An arginine, set on a helix close to several leucines, marked the site on the target, an archease domain-containing protein from an unclassified Candidatus Eisenbacteria organism. The binder was a helical miniprotein of 82 residues.

Target sequence: MGEGHRTFDHTGDLGLEVWADTPERLYARAAEAVLAQTAEVGDDPPAERARIAIEGDDPADLLVAWLNRALLEAELRRAVWNRARVTALGPREVRGVLEGPRLDPRRHVLLREVKAVSYHDLELALEPGACRCRLVLDL

Starting binder: RKAELYAILFRMLREGEMSPDIAERFLEVIENGPSNFSEFADLLAESLGPELLIEFARLVARRLFGMSDEEFDRLVERARSQ

Here is the predicted structure of the unmutated complex.
């Protein structure tokens, strides 16, 4: 199956589907995919880094918290995460590292403003070799 | 639970309703939850300003500290008198 993401229309907001081989990689690919909707920065080398450790109530809550925290950390550092790694993932916990360049409006292509990752219509499947999620991004 | 707080904080920061310094301090409060009430009180005292910021702080108080709106209003009054 491989790993990747695609977008789809969602009633004025933006739908995002992500797939990956493991739950840890799914969380990482999802963070990269969400940030990729805000700007195109390619494989620019990292200039900023964020370490994240979050406790959540359940897997869906945890994923949404991870992604909204990724957006928050990017804004604080004026960065766009093009590389993510999850170092620990459990039923109510995720730890990871996000890296990416500082956003440069003169070099990078600004795409859209994402206001939040929503619980609305959230789907999450964590089957080994076939992990996927479906998200709605509030624009 | 934290997902919504992160989202609101992100929006306020992006829209210029909150400085990055204040946003980082709110984030630290959210991360540490109930154990960081004194930092929340200090933050509130230092950042009383736009109505939107006060309402976010109220949400934080309710969700992280179990504070009633009446208790929160008293905390705000105390902070303003300092």
């Amino acid at each position: 199956m491989g790993e990747g993401h695609r977008t789809f229309d969602h009633t004025g907001d933006l739908g995002l589907e992500v797939w990956a081989d493991t739950p840890e990689r799914l969380y990482a690919r999802a963070a990269e995919a969400v940030l990729a909707q805000t700007a195109e920065v390619g494989d620019d080398p990292p200039a900023e880094r964020a370490r994240i450790a979050i406790e959540g109530d359940d897997p869906a809550d945890l994923l949404v918290a991870w992604l909204n925290r990724a957006l928050l950390e990017a804004e604080l550092r004026r960065a766009v995460w093009n590389r993510a790694r999850v170092t620990a993932l459990g039923p109510r916990e995720v730890r990871g590292v996000l890296e990416g360049p500082r956003l440069d409006p003169r070099r990078h292509v600004l795409l859209r403003e994402v206001k939040a990752v929503s619980y609305h219509d959230l789907e999450l499947a964590l089957e080994p070799g076939a992990c996927r999620c479906r998200l709605v991004l509030d624009l | 639970r934290k997902a919504e707080l992160y989202a609101i904080l992100f929006r306020m920061l992006r829209e210029g309703e909150m400085s990055p310094d204040i946003a980082e301090r709110f984030l630290e409060v959210i991360e540490n939850g109930p154990s960081n009430f004194s930092e929340f009180a200090d933050l509130l005292a230092e950042s009383l300003g736009p109505e939107l910021l006060i309402e976010f702080a109220r949400l934080v108080a309710r969700r992280l500290f179990g504070m009633s709106d009446e208790e929160f209003d008293r905390l705000v009054e105390r902070a303003r008198s300092q």

All structures and binding effects described here came from computation, not measurement. Each candidate carried mutations in the binder and was compared with the current lead, initially the starting design.

## Candidate 1

For binding to the target, R1->K + F10->Y was predicted to be beneficial. In the binder's first helix, Y10 kept phenylalanine's contacts with target L71, L72, E75 and K115 and added a hydrogen bond to the backbone of target V114. In the opening loop, K1 lost arginine's salt bridge to target D57 and backbone hydrogen bond to target D61. The tyrosine hydroxyl was therefore the likelier source of the gain. Both mutations were carried forward.

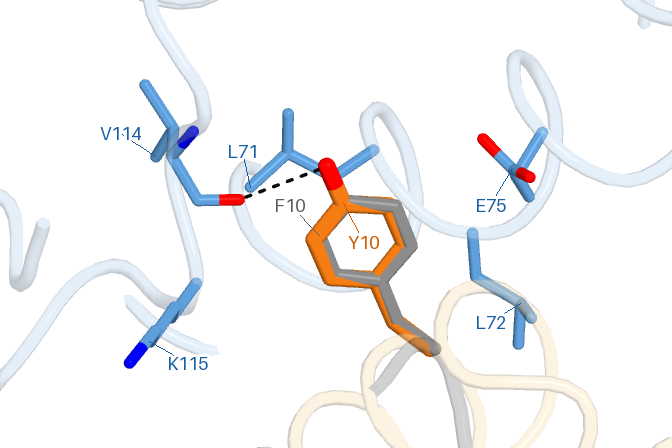
F10->Y beside target L71, L72, E75, V114 and K115, with the old side chain gray, the new one orange and target residues blue. In every panel, a dashed line is a polar contact in that particular model; some don't hold up in repeat predictions, and the text doesn't count them.

## Candidate 2

With A3->D + L13->E in place, the binder was predicted to fall far short of the current lead. No reliable bound arrangement emerged. Binder A3 had rested against target V64, A65 and Y119, and binder L13 against target E75 and L76. Carboxylates are costly to bury, and E13 would also have faced a like charge, so either mutation could have been responsible.

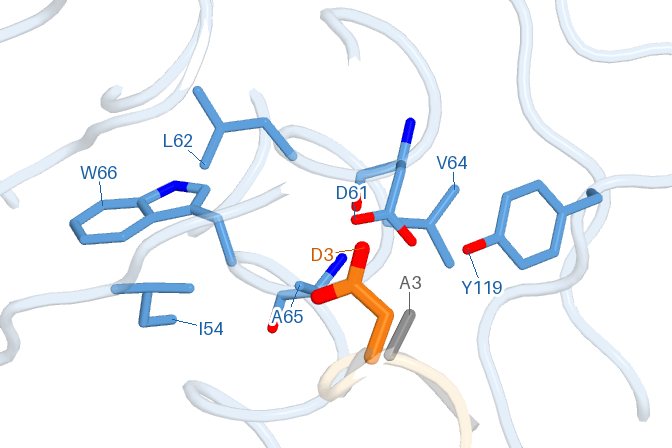
A3->D laid onto the earlier pose, near target D61, V64, A65 and Y119.

## Candidate 3

Put simply, L9->E + Y10->Q made the binder stick far less tightly in the prediction. Its placement became uncertain. Both positions in the first helix had covered target L72, and binder Y10 had covered target L71 too. Polar replacements probably left these leucines without a hydrophobic partner.

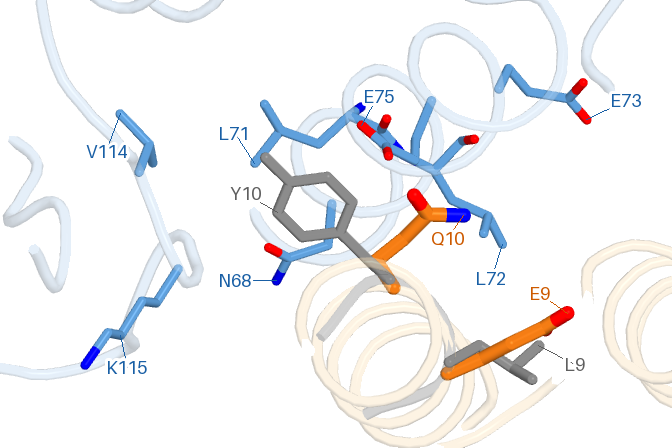
Y10->Q and L9->E laid onto the earlier pose, near target L71, L72 and E75.

## Candidate 4

Y6->F + L13->V + N32->K was expected to weaken the complex. Binder F6 kept tyrosine's contacts with target I54, A65, N68 and R69, and binder V13 still reached target E75 and L76. Binder position 32 had no lasting contact either way. New hydrogen bonds appeared elsewhere, but binder R11 approached the like-charged target K115, and binder E31 lost its packing against target R69. No single cause stood out.

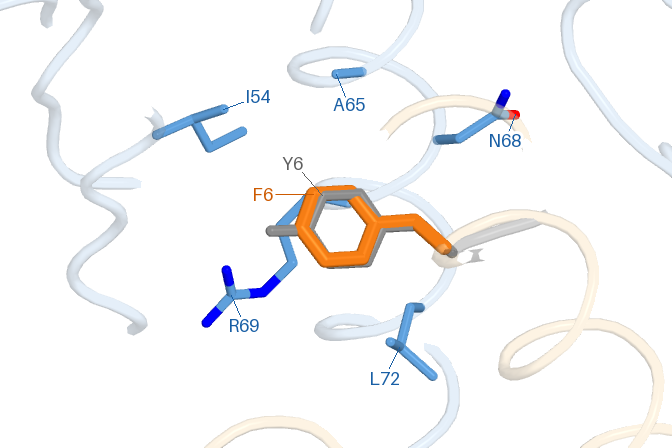
Y6->F among target I54, A65, N68, R69 and L72.

## Candidate 5

With K1->R + Y6->F + Y10->F, the modelled binder held the target much less firmly. Binder R1 formed a salt bridge with target D61, and binder F6 kept the same neighbors. Binder F10 retained its ring contacts but could not hydrogen-bond to target V114. Together with candidate 1, this suggested that the hydroxyl mattered, although position 1 changed both times.

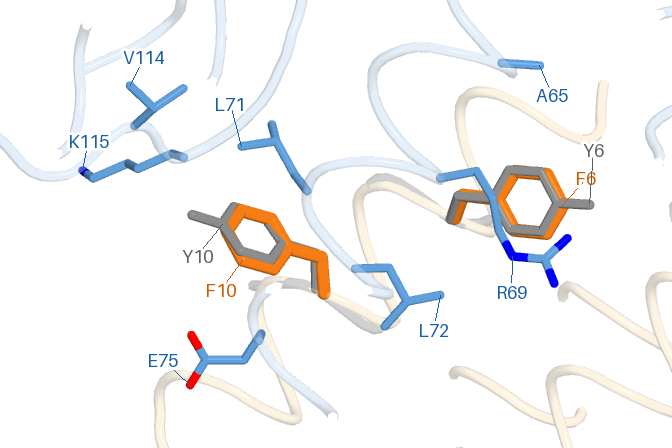
Y10->F and Y6->F with target A65, R69, L71, L72 and V114.

## Candidate 6

Y6->F + E31->D + E51->P proved beneficial for predicted binding. Binder F6 now reached target L72 as well. In the second helix, the shorter D31 preserved the salt bridge to target R69, while binder P51 made no lasting contact. Binder A3 gained a backbone hydrogen bond to target N68, and binder E15 no longer sat near the like-charged target E113. Since F6 had also appeared in two weaker candidates, it could not be credited alone. This combination became the current lead.

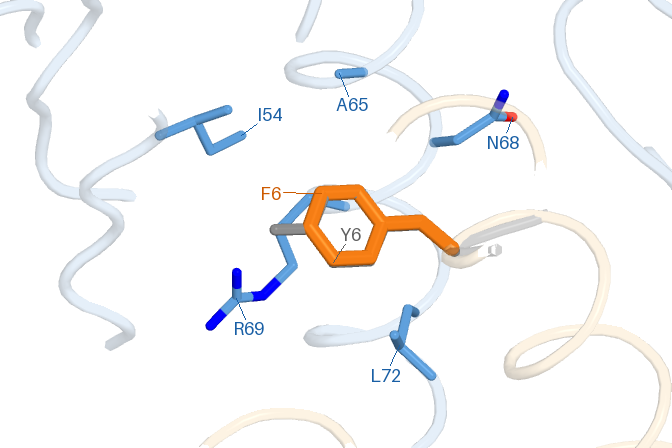
Y6->F with target I54, A65, N68, R69 and L72.

## Candidate 7

Carrying A3->M + L27->D, the binder appeared in the model to underperform the current lead badly. No trustworthy complex was obtained. Methionine may have been too bulky for the space binder A3 occupied beside target V64 and A65. In the second helix, aspartate replaced a leucine that had touched target R69 and L72, potentially putting charge against a hydrophobic surface.

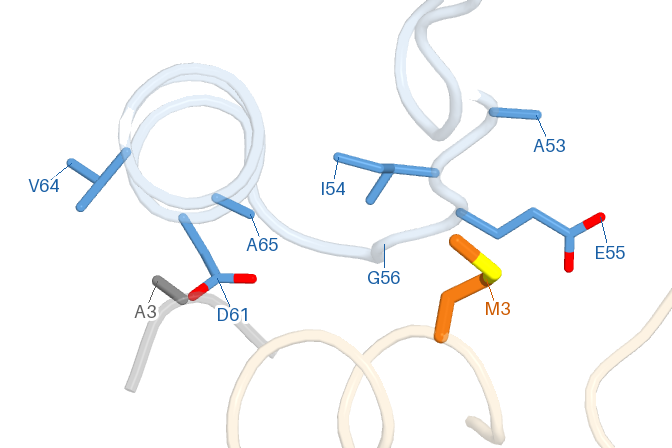
A3->M laid onto the earlier pose, near target I54, D61, V64 and A65.

## Candidate 8

In short, K1->R + L13->M + R14->W greatly loosened the binder's predicted grip. Binder R14 had lain along target E75 and K115 and formed a salt bridge with target E113. Tryptophan touched only E113 and offered no charge to pair with it. Binder M13 kept target L76 but lost E75, and position 1 traded a salt bridge with target D58 for one with D57. Losing R14 was a plausible cause.

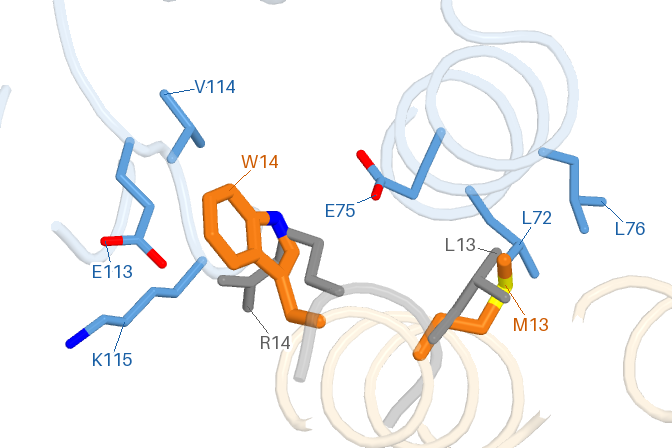
R14->W and L13->M near target E75, L76, E113 and K115.

## Candidate 9

Y10->M + D31->E was expected to weaken the complex greatly. Binder M10 still touched target L71 and L72, but lost target E75, K115 and the hydrogen bond to V114. Binder R14 picked up a bond to that backbone instead. Because binder E31 kept the salt bridge to target R69, the missing tyrosine was the likelier explanation: hydrophobicity alone seemed insufficient at position 10.

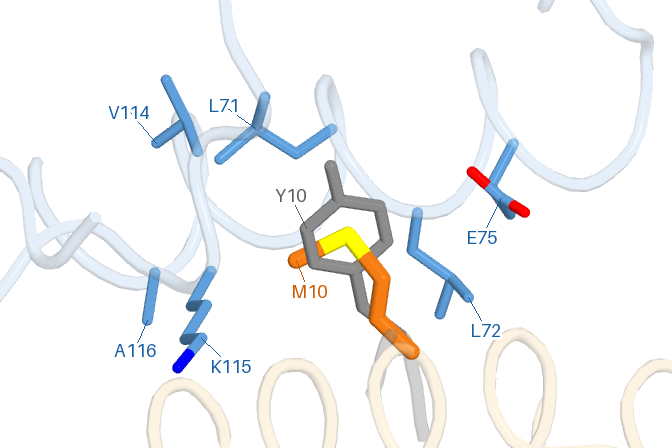
Y10->M beside target L71, L72, E75, V114 and K115.

## Candidate 10

With F6->Y + A7->S, the binder was computed to hold the target less firmly. Binder Y6 no longer reached target L72. Binder S7 pressed against target N68, which alanine had only grazed, and binder A3 lost its backbone hydrogen bond to that asparagine. The first helix may have seated less well, through either mutation.

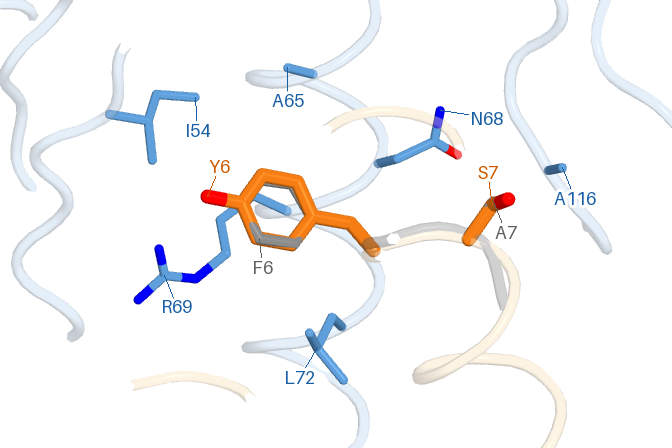
F6->Y and A7->S with target I54, A65, N68, R69 and L72.

## Candidate 11

The predicted effect of A3->G + L27->A on binding was beneficial. Binder G3 gave up alanine's side-chain contacts but made backbone hydrogen bonds to target N68 and Y119. Binder A27 kept target R69 and lost L72. Elsewhere, binder R14 bonded to the backbone of target K115, and binder D31 formed a backbone-to-backbone hydrogen bond with target E55. Binder F6 and E24 lost contact with target L72 and L76, respectively. Smaller side chains may have let the helices settle into better hydrogen bonding. The pair was adopted into the current lead.

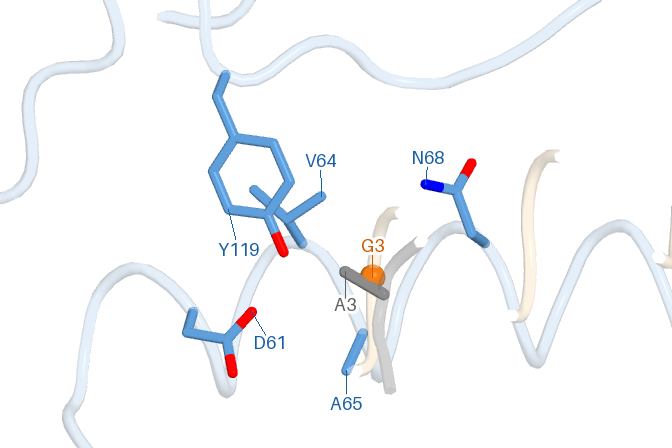
A3->G beside target D61, V64, A65, N68 and Y119.

## Candidate 12

With I8->V + L59->R in place, the binder roughly matched the current lead in predicted binding. Neither position, in the first and fourth helices respectively, touched the target consistently before or after, which probably explained the tolerance. Binder R14 lost its bond to the backbone of target K115 without evident cost. The mutations were not kept.

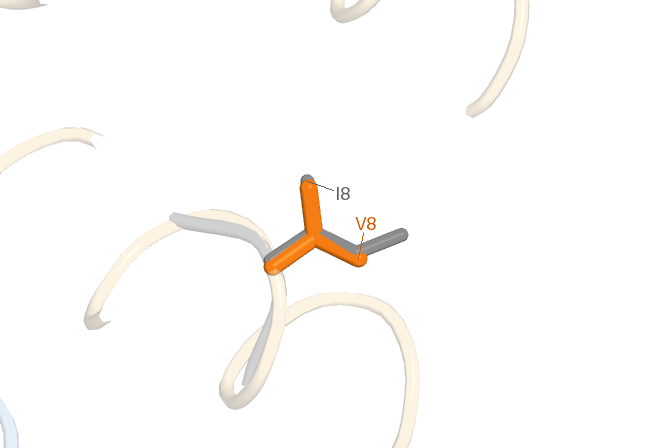
I8->V, with no target residue close enough to be drawn.

## Candidate 13

Put plainly, K2->I + N32->K was predicted to make the binder stick much less tightly. The model could not place it with confidence. Binder K2 had lain against target E55 and hydrogen-bonded to its backbone, while binder N32 had only brushed target A53 and E55. Branched, nonpolar isoleucine may have suited this exposed strand poorly, though K32 could have contributed.

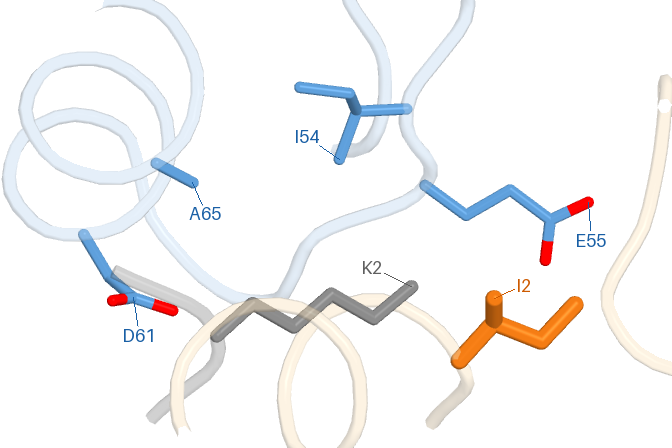
K2->I laid onto the earlier pose, near target I54, E55, D61 and A65.

## Candidate 14

G3->I + Y10->Q was expected to destabilize the complex severely. Again, no dependable binding arrangement emerged. Isoleucine added bulk where the backbone of binder G3 had approached target N68 and Y119, and glutamine removed the ring covering target L71 and L72. Either could have sufficed.

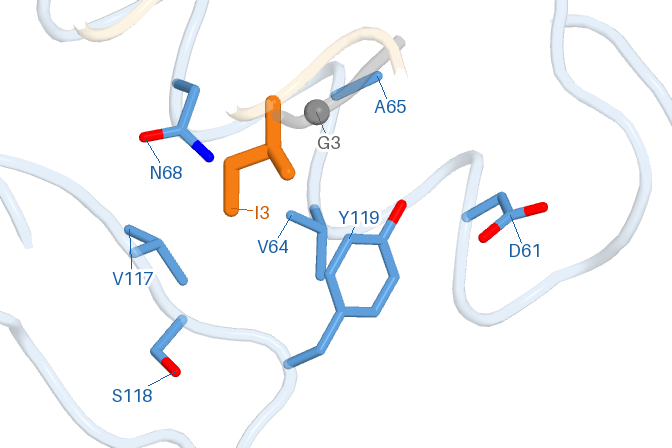
G3->I among target D61, V64, A65, N68 and Y119.

## Candidate 15

With R14->D + D31->N, the binder's predicted hold on the target was far weaker. Binder D14 placed negative charge near target E75 and E113, turning an attraction into a likely repulsion. Neutral N31 hydrogen-bonded to target R69 and the backbone of A53, but lost the salt bridge and the backbone pairing with target E55. A new salt bridge from binder E28 to target R69 evidently did not compensate.

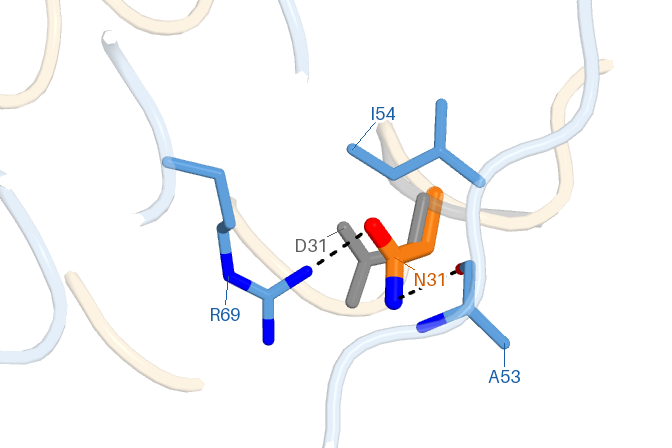
D31->N beside target A53, I54 and R69.

## Candidate 16

For predicted binding, K2->I + L13->V + E77->A was very harmful. Binder I2 lost lysine's hold on target E55, and binder V13 lost leucine's contacts with target E75 and L76. Binder position 77, in the fifth helix, had no lasting contact in either form. Valine had kept those contacts in candidate 4, so their loss here probably reflected a wider shift of the binder.

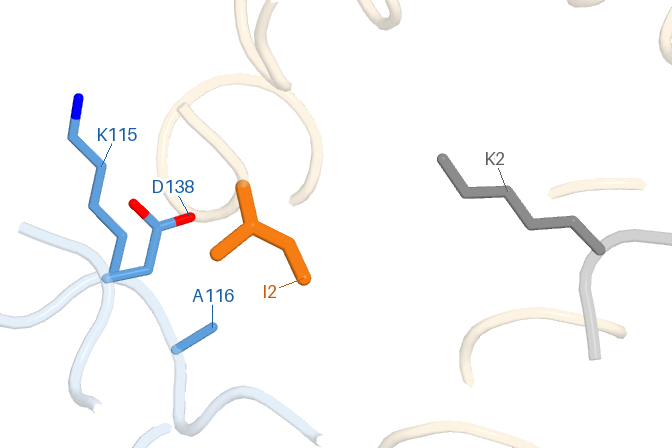
K2->I with the old binder laid onto the new pose, near target K115, A116 and D138.

## What the target wanted

The best design was candidate 11, which combined R1->K + A3->G + Y6->F + F10->Y + L27->A + E31->D + E51->P. It had a confidently modelled interface and was predicted to bind far better than the starting design.

Final binder: KKGELFAILYRMLREGEMSPDIAERFAEVIDNGPSNFSEFADLLAESLGPPLLIEFARLVARRLFGMSDEEFDRLVERARSQ

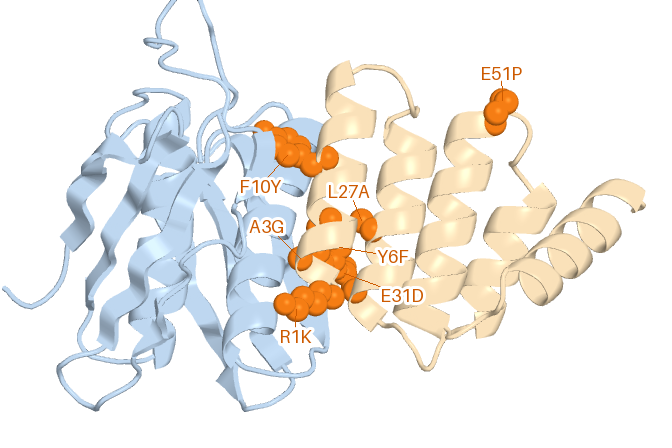
The final complex, with the target pale blue, the binder pale orange and side chains differing from the start as orange spheres.

The predictions favored a first helix with a hydrophobic face: F6 against target I54, A65, N68 and R69, and L9, Y10 and L13 over target L71, L72 and L76. Tyrosine seemed best suited to binder position 10, combining a ring with a hydrogen bond to the backbone of target V114. They also favored small residues at binder positions 3 and 27, with G3 bonding through its backbone to target N68 and Y119.

Around this core, they favored complementary charges: binder K1 near target D61, K2 along target E55, R14 paired with target E113, and D31 with target R69. Because mutations always came in groups, each preference remained an inference. The features to avoid, as predicted, were bulk or charge at binder position 3, isoleucine at 2, acidic residues at 9, 13 or 27, and loss of Y10 or of the positive charge at 14.